Mutating a nanobody against thiamine-phosphate synthase

The target is thiamine-phosphate synthase: MREKLNLSLYLVTDRTNVADEEKFLTKIEEAIKGGVTLVQLREKNISTKEYIDLAKKVKIICDQFDVPLLIDDRIDVCLASDCAGVHLGDEDMEIKDARRILGDDYIIGATAKSVDRAIQCEKEGADYLGVGAIYPTKTHVKTKITSVDTLRDINNSISIKTVAIGGLNEDNMDVLKSSGASGIAVVRALMNDDNPQEKAHRLLEKSKQILELR

The starting nanobody, numbered sequentially along its chain, is: QLQLVESGGGLVQPGGSLRLSCEASGFTFSDYSSGWYRQAPGKQRELVAFINKRGRLTYADSVKGRFTISRDNAKNTVYLQMNSLRPEDTAIYYCAKPGYVRSDGYYYRDFYWGKGTPVTVSS

The predicted pose of the binder on its target:
């Protein structure tokens, strides 16, 4: 059974500036306590075994709070650790192939930067779309900027939910008003903050206010 | 009104067994993750076992092979069968589920706890 998605505040993890695994896990837990509704574990330079081991540890935290955990890219890691699903970018497995492998019980998110790509993603079986980068971000320094007008056009063209991502913080998200997004995704706004619980609370409240979420 | 009521604790000799029960009212266990935690004197509360929303089980390493968590949906009850008990298992055992609590002037996510049931394993 697929989990019901709440995209209001979506944490995508990053270990680059986090001293050790214990601090990494603590930040995720504090962010969840503050109001994170969905977590994506994103790792690029570790072995498959290490990724699965880390996913299991993060999953224990997420499961205790009824927060879904998604895995970036790696369908095999998702299956081996029994996470809720995956998020796929343009260079990852095609969505139709991922849906065939995972079946209907797993969440598949996808990146879309145009209306045509968004329609294709929905047709192939995506459950939600990440749309960005809205602002420049150090997490993906070469990523293309995607306007709020494009985000709005995407939302008008599809029925699945979107989440806005890329450089978002409580001070700059007003531009998302009337965009149709169902939430925001953040990386460094939470992973680099010294008090992720309080920061997540402020981000969630602002996201709900600006996007009129219920 | 949401309630979690634990029972089944007591005094037992090493090697013995106990079965803890946690009956819920005000919500349905099968819709949520839930589990058992324990707190020994002078120690922090720790996870013992839990069931996630999809029915997957997790155990602390210290209890694997000796304890079994289960759920009876008809009775809206979660159980902890504790076998081969050791003195180190002495603690107050709490049933819990995720929920929202108030702290420092705002609501945040934490656990909703039962009152606990004491378990003493003593020779």
């Amino acid at each position: 059974m697929r989990e019901k998605l709440n995209l209001s505040l979506y944490l995508v993890t990053d270990r680059t500036n986090v001293a050790d695994e214990e601090k990494f896990l603590t930040k995720i837990e504090e962010a969840i306590k503050g109001g994170v509704t969905l977590v994506q574990l994103r790792e690029k330079n570790i072995s498959t075994k290490e990724y699965i081991d880390l996913a299991k540890k993060v999953k224990i935290i997420c499961d205790q709070f009824d927060v879904p955990l998604l895995i970036d890219d790696r369908i095999d890691v998702c299956l081996a650790s029994d996470c809720a699903g995956v998020h796929l970018g343009d260079e990852d497995m095609e969505i139709k192939d991922a849906r065939r492998i995972l079946g209907d019980d797993y969440i598949i998110g996808a990146t879309a930067k145009s209306v045509d790509r968004a329609i294709q993603c929905e047709k192939e079986g995506a459950d939600y779309l990440g749309v960005g980068a809205i602002y420049p971000t150090k997490t993906h320094v070469k990523t293309k900027i995607t306007s709020v007008d494009t985000l709005r056009d995407i939302n008008n063209s599809i029925s699945i939910k979107t989440v806005a991502i890329g450089g978002l913080n409580e001070d700059n998200m007003d531009v998302l008003k009337s965009s149709g997004a169902s939430g925001i995704a953040v990386v460094r706004a939470l992973m680099n903050d010294d008090n992720p619980q309080e920061k997540a609370h402020r981000l969630l409240e602002k996201s709900k206010q600006i996007l009129e979420l219920r | 009104q949401l309630q979690l009521v634990e029972s089944g604790g007591g005094l037992v000799q090493p090697g013995g067994s106990l079965r803890l029960s946690c009956e819920a009212s005000g919500f349905t266990f099968s819709d949520y993750s839930s589990g058992w935690y324990r707190q020994a004197p002078g120690k922090q509360r720790e996870l013992v076992a839990f069931i996630n929303k999809r029915g997957r089980l997790t155990y602390a390493d210290s209890v694997k092979g000796r304890f079994t968590i289960s759920r009876d949906n008809a009775k809206n009850t979660v159980y902890l069968q504790m076998n081969s008990l050791r003195p180190e298992d002495t603690a107050i055992y709490y049933c819990a589920k995720p929920g929202y609590v108030r702290s420092d002037g705002y609501y945040y996510r934490d656990f909703y706890w039962g009152k606990g049931t004491p378990v003493t394993v003593s020779s």

All structures and binding effects described here are computed predictions, not experimental findings.

Which direction does affinity for the target move with the binder mutations R109Y/F111M? Sharply downward, by prediction, so the starting design remains the baseline. R109, in CDR3, hydrogen bonds to the backbone of target I32 and V36. Tyrosine keeps a main-chain bond to target K33 but trades those two partners for the backbone of target F65. Nearby, M111 touches target F65 without reaching target Q64 as F111 does. Arginine's fit to backbone carbonyls may be the greater loss, though the mutations are not separated.

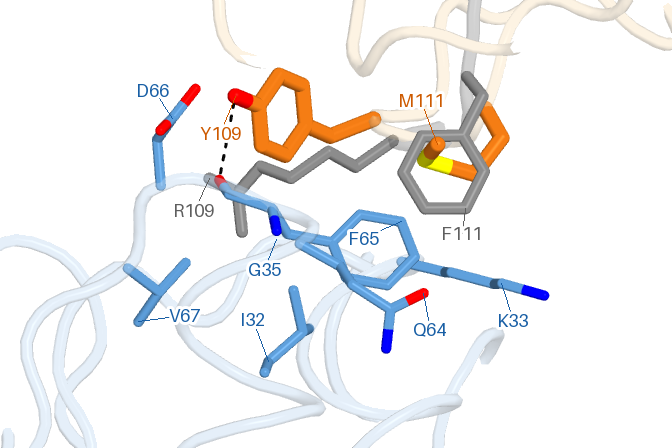
R109Y/F111M near target I32, K33, Q64 and F65, with old side chains in gray, new ones in orange and target residues in blue. Only one of the repeated predictions is pictured each time, with dashes for its possible hydrogen bonds; the discussion ignores those that don't recur across predictions.

What does Y100E/F111L do to the binder's affinity? It raises the predicted affinity, and this variant becomes the baseline. CDR3 position 100 makes no lasting target contact with either side chain. L111 rests against target F65 and lets go of target Q64, which now packs against the binder's framework Y37 instead of its P98. The smaller leucine may let this patch settle more comfortably on the target helix.

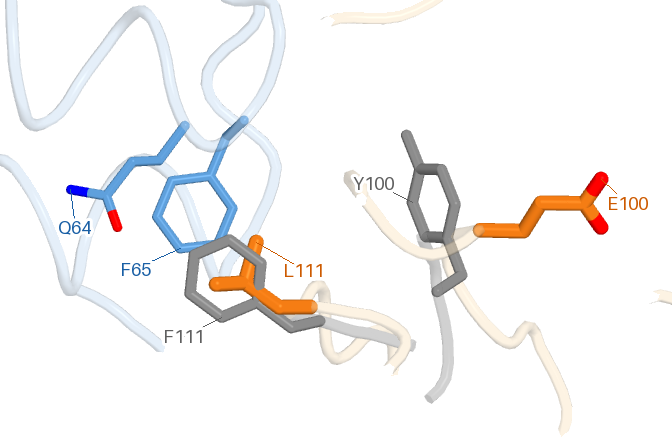
Y100E/F111L, shown with target Q64 and F65.

Is S33E favourable or unfavourable for binding? Strongly unfavourable in the model, and it is dropped. S33, in CDR1, hydrogen bonds to the backbone of target D63 and engages target D66 through both its side chain and its main chain. With glutamate, the binder cannot be placed reliably. A longer, negative side chain probably suffers both crowding and repulsion between these aspartates.

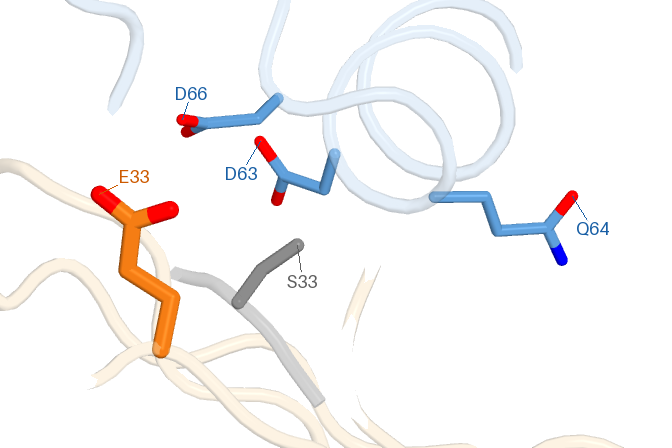
S33E beside target D63, Q64 and D66.

Would K53R likely compromise the binder's hold on the target? Unlikely; the hold is predicted to tighten, and R53 joins the baseline. Lysine at this CDR2 position only grazes target D66, whereas arginine packs against it. Its broad, positive guanidinium group plausibly makes a better partner for this acidic loop residue.

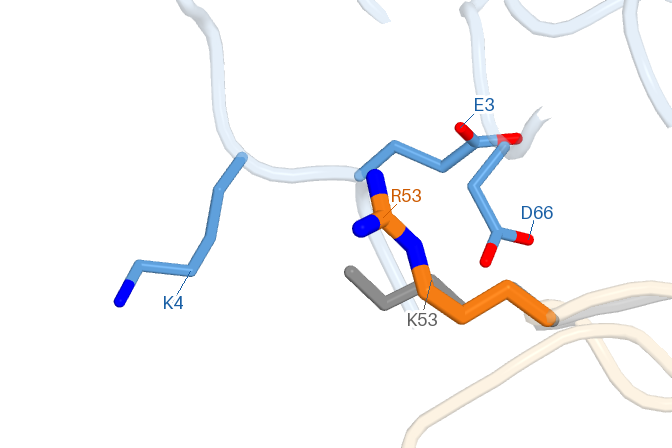
K53R with target E3, K4 and D66.

How does S33F/D110R change affinity for the target? It is expected to lower it greatly, so the baseline stands. The variant removes the serine hydroxyl beside target D63 and D66, and puts a positive charge where D110 of CDR3 forms a salt bridge with target K33. No dependable bound arrangement emerges. Bulk at 33, repulsion at 110 or both could be responsible.

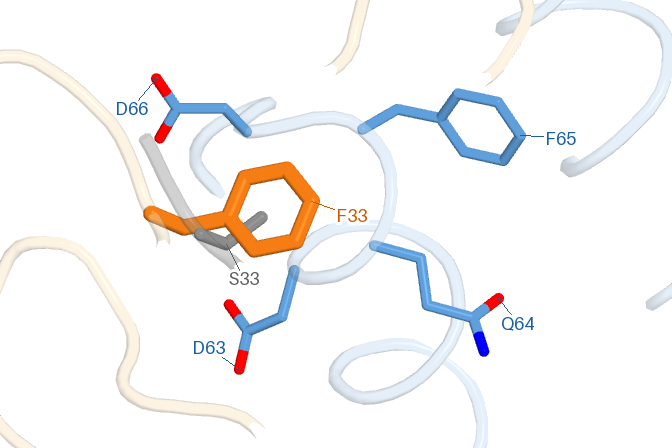
S33F among target D63, Q64, F65 and D66.

What change in predicted affinity results from S33Y/N52W? It falls steeply, and neither mutation is kept. In the baseline, S33 and the CDR2 residue N52 both hydrogen bond to target D63. The variant's position on the target is uncertain, so its contacts cannot be read, but large rings probably fit poorly where small polar groups approach the helix so closely.

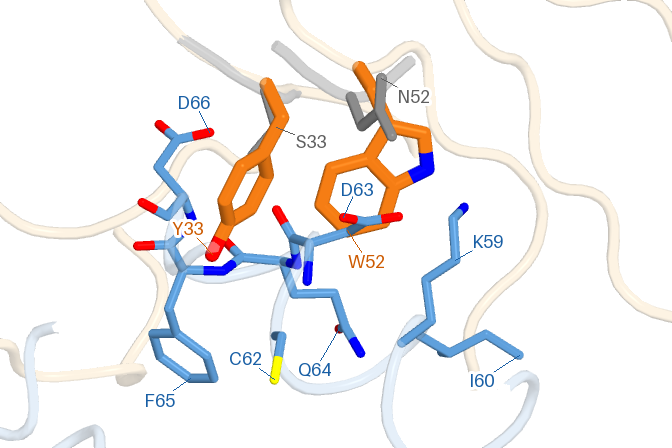
S33Y/N52W laid onto the earlier design's pose, near target K59, I60, D63 and D66.

Which way does affinity move with R53K/R54H/R109F? Far downward in the prediction, leaving the baseline unchanged. K53 still lies against target D66. R54, in CDR2, forms salt bridges with target E3 and D82 and bonds to the backbone of target D82 and C83, while the shorter, mostly neutral histidine reaches only E3. F109 cannot donate arginine's hydrogen bonds to target I32 and V36, and binder N52 also loses target D63. Weakened polar anchoring in both loops probably contributes.

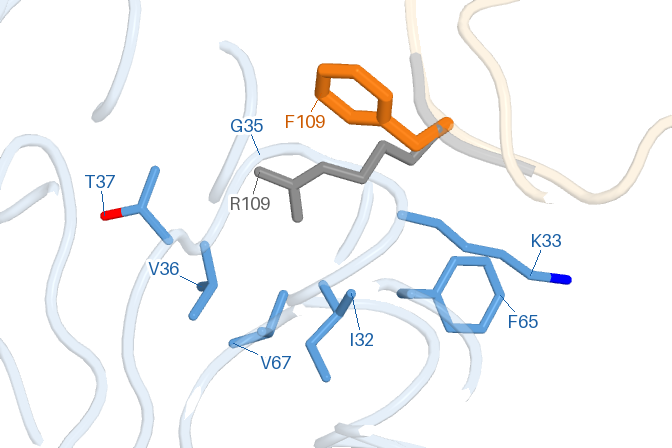
R109F near target I32, K33, G35, V36 and F65.

What does D104G do to the binder's affinity? Nothing meaningful; computed affinity holds about steady, and the baseline keeps D104. Neither aspartate nor glycine at this CDR3 position has a persistent contact with the target, which fits the lack of effect.

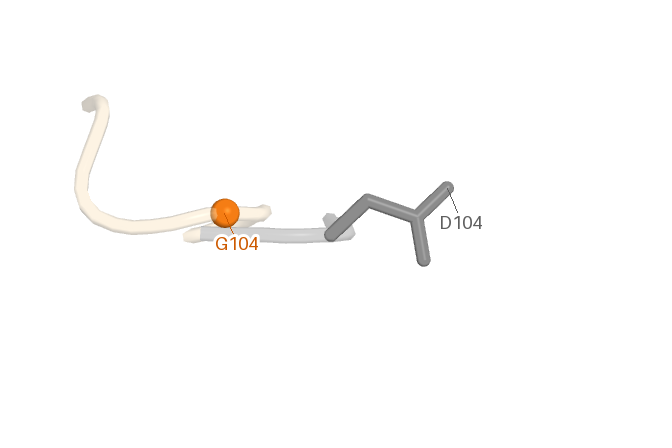
D104G, with no target residue close enough to be drawn.

Is S33F on its own favourable or unfavourable for binding? It is predicted to be very unfavourable, and serine stays. Phenylalanine gives up the hydrogen bonds to target D63 and D66 and finds no stable contact in return. Binder R53 gains a salt bridge to target D66, but binder P98 loses that residue and binder R109 loses its bond to target I32. The ring appears to unsettle the wider interface even without a charge reversal at 110.

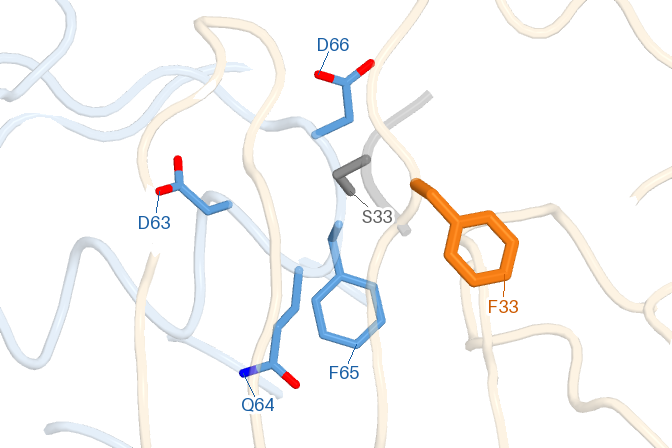
S33F with target D63, Q64, F65 and D66.

Would S33H/P98N likely compromise the binder's hold? Yes, severely, according to the model, and the variant is set aside. P98 of CDR3 sits against target F65 and D66, next to the hydrogen bonds made by S33. With both replaced, no trustworthy binding position is found. Histidine may be too large for position 33, while the share due to losing proline is unknown.

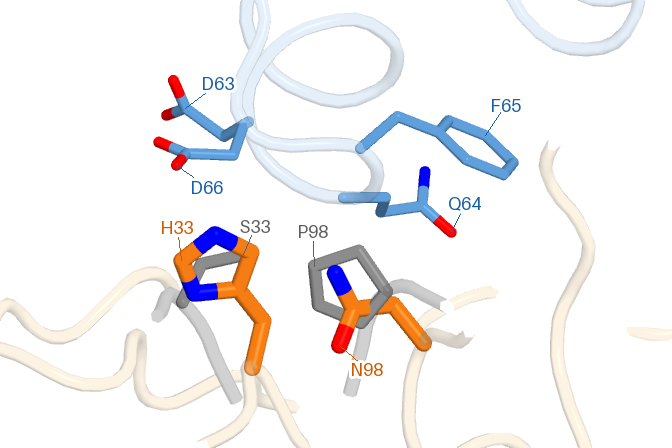
S33H/P98N beside target D63, Q64, F65 and D66.

How does Y108T/L111K change affinity for the target? It lowers the modelled affinity considerably and is not carried forward. In CDR3, the Y108 ring lies against target G34 and Q197, whereas threonine offers just a hydrogen bond to Q197. K111 touches target Q64 and F65, and binder D110 loses its salt bridge to target K33. Reduced aromatic packing and a charge beside the nonpolar F65 ring are both plausible costs.

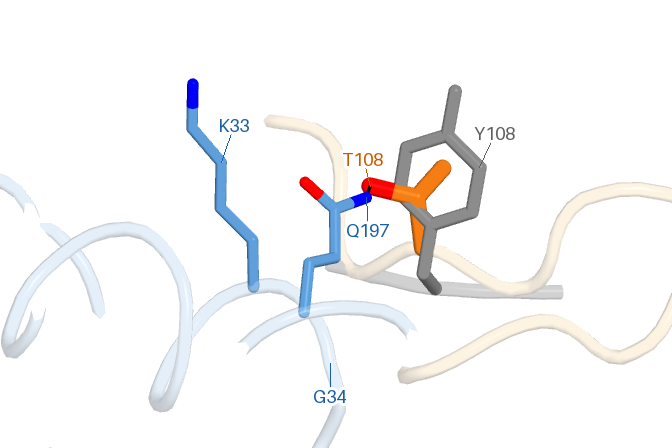
Y108T near target K33, G34 and Q197.

What happens to predicted affinity with S103I/Y106R/Y107R? It rises, and all three CDR3 mutations enter the baseline. R106 preserves tyrosine's packing against target H201 and adds a salt bridge to target E198, which binder Y108 now also touches and hydrogen bonds to. Position 103 still has no regular contact, and 107 still only brushes target H201. The new charge pair is the likeliest explanation, though it is not tested alone.

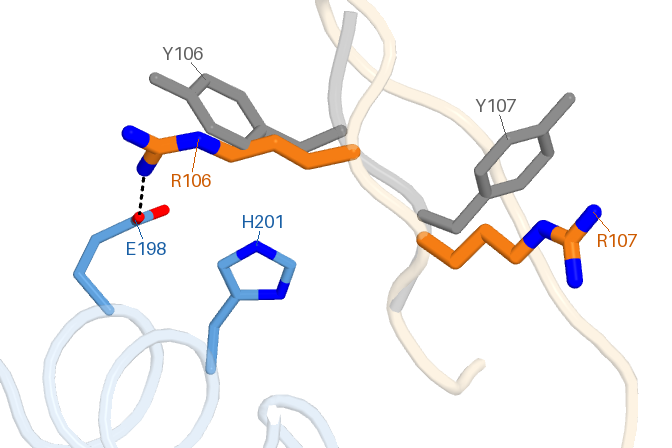
Y106R/Y107R with target E198 and H201.

Which direction does affinity move with N52Q/R107Y/R109Y? Steeply downward, as computed, so the baseline is retained. Q52 keeps the contacts with target D63, and Y107 gains a main-chain hydrogen bond to target H201. However, Y109 again exchanges bonds to the backbone of target I32 and V36 for that of F65. Binder R54 also loses target D82, and binder T58 loses target I60. These losses seem to outweigh the gains.

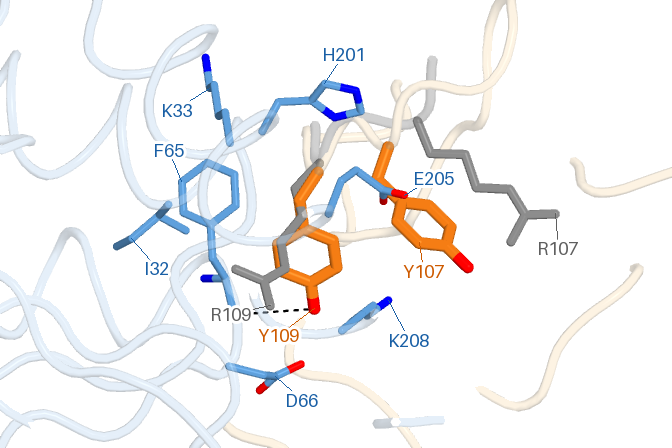
R107Y/R109Y near target I32, K33, F65 and H201.

What does L111F do to the binder's affinity? It lowers the predicted affinity, so leucine remains. Phenylalanine touches target Q64 as well as F65, and polar contacts appear elsewhere, including a salt bridge from binder R54 to target E3. The contacts do not explain the decline, but this reversal suggests that F111L contributes to the earlier gain from Y100E/F111L.

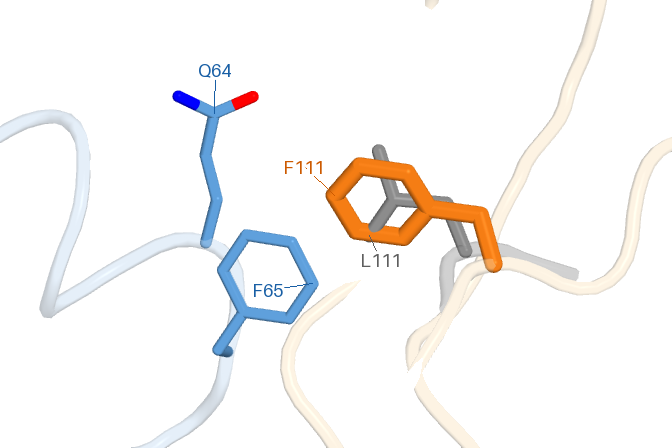
L111F beside target Q64 and F65.

Is N52Q/R53E/P98W favourable or unfavourable for binding? Highly unfavourable by prediction, and none of it is adopted. Q52 still engages target D63, and W98 packs against target F65 while hydrogen bonding to target D66. E53, though, brings a negative charge close to that same aspartate. Binder R54 loses its bonds to target D82, and binder R56 sits near the positive target K59. Charge repulsion is a reasonable suspect, although any of the mutations could contribute.

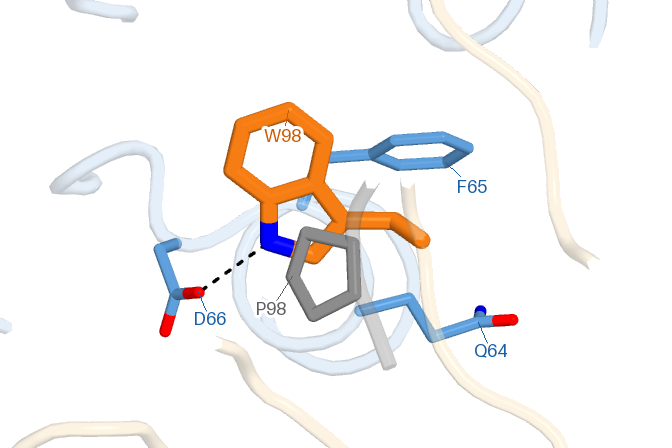
P98W with target Q64, F65 and D66.

Would N52L likely compromise the binder's hold? Yes, a much weaker hold is expected, and asparagine is kept. Leucine is similar in size and still touches target D63, but cannot hydrogen bond to it. Binder R54 also loses its bonds to target D82 and its packing against target E3. The asparagine amide may therefore both satisfy D63 and help position CDR2.

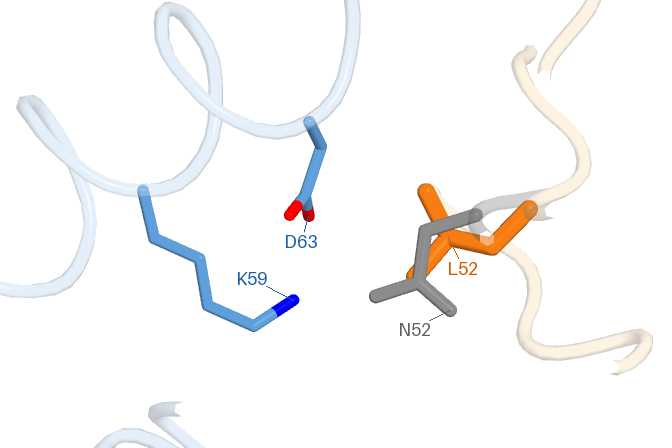
N52L near target K59 and D63.

How does S33R/R109M/D110Y change affinity for the target? It is predicted to lower it greatly, and the baseline stays. The variant replaces the serine that bonds to target D63 and D66, the arginine that bonds to target I32 and V36, and the aspartate paired with target K33. The modelled complex is too uncertain to show new contacts, and the damage cannot be assigned to one mutation.

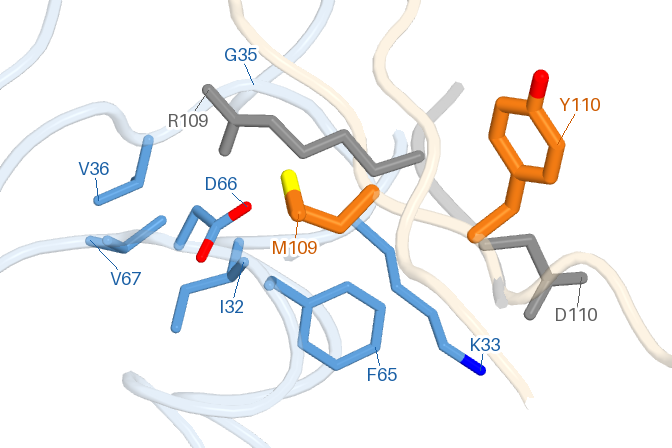
R109M/D110Y laid onto the earlier design's pose, near target I32, K33, V36 and F65.

The best design overall carries K53R/Y100E/S103I/Y106R/Y107R/F111L and is predicted to bind far better than the start, with a confidently modelled interface. Its sequence is: QLQLVESGGGLVQPGGSLRLSCEASGFTFSDYSSGWYRQAPGKQRELVAFINRRGRLTYADSVKGRFTISRDNAKNTVYLQMNSLRPEDTAIYYCAKPGEVRIDGRRYRDLYWGKGTPVTVSS

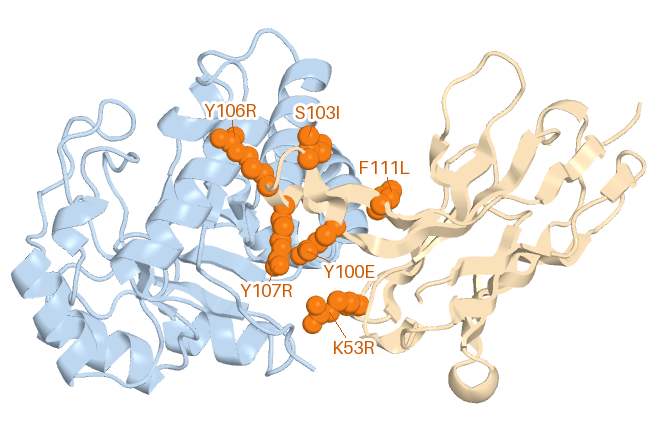
The whole final complex, with the target in pale blue, the binder in pale orange and side chains that differ from the start as orange spheres.

What does this target want from a binder? Around target D63 and D66, the predictions favour small hydrogen-bonding side chains: serine at binder position 33 and asparagine at 52. Every variant with a larger residue at 33 fares far worse, whatever its charge. Nearby they favour arginine, with binder R53 against target D66 and binder R54 and R56 paired with target D82.

In CDR3, the predictions favour R109 for the backbone of target I32 and V36, D110 opposite target K33, and R106 and Y108 against target E198 and H201, although this evidence comes from combined mutations. Target F65 is met by the compact, nonpolar binder residues P98 and L111, with leucine preferred to phenylalanine. Binder positions 100, 103 and 104 make no steady contribution to the contact surface. The predictions argue against bulk at 33, a nonpolar residue at 52, a negative charge facing target D66, and replacing the arginine at 109 with an aromatic ring.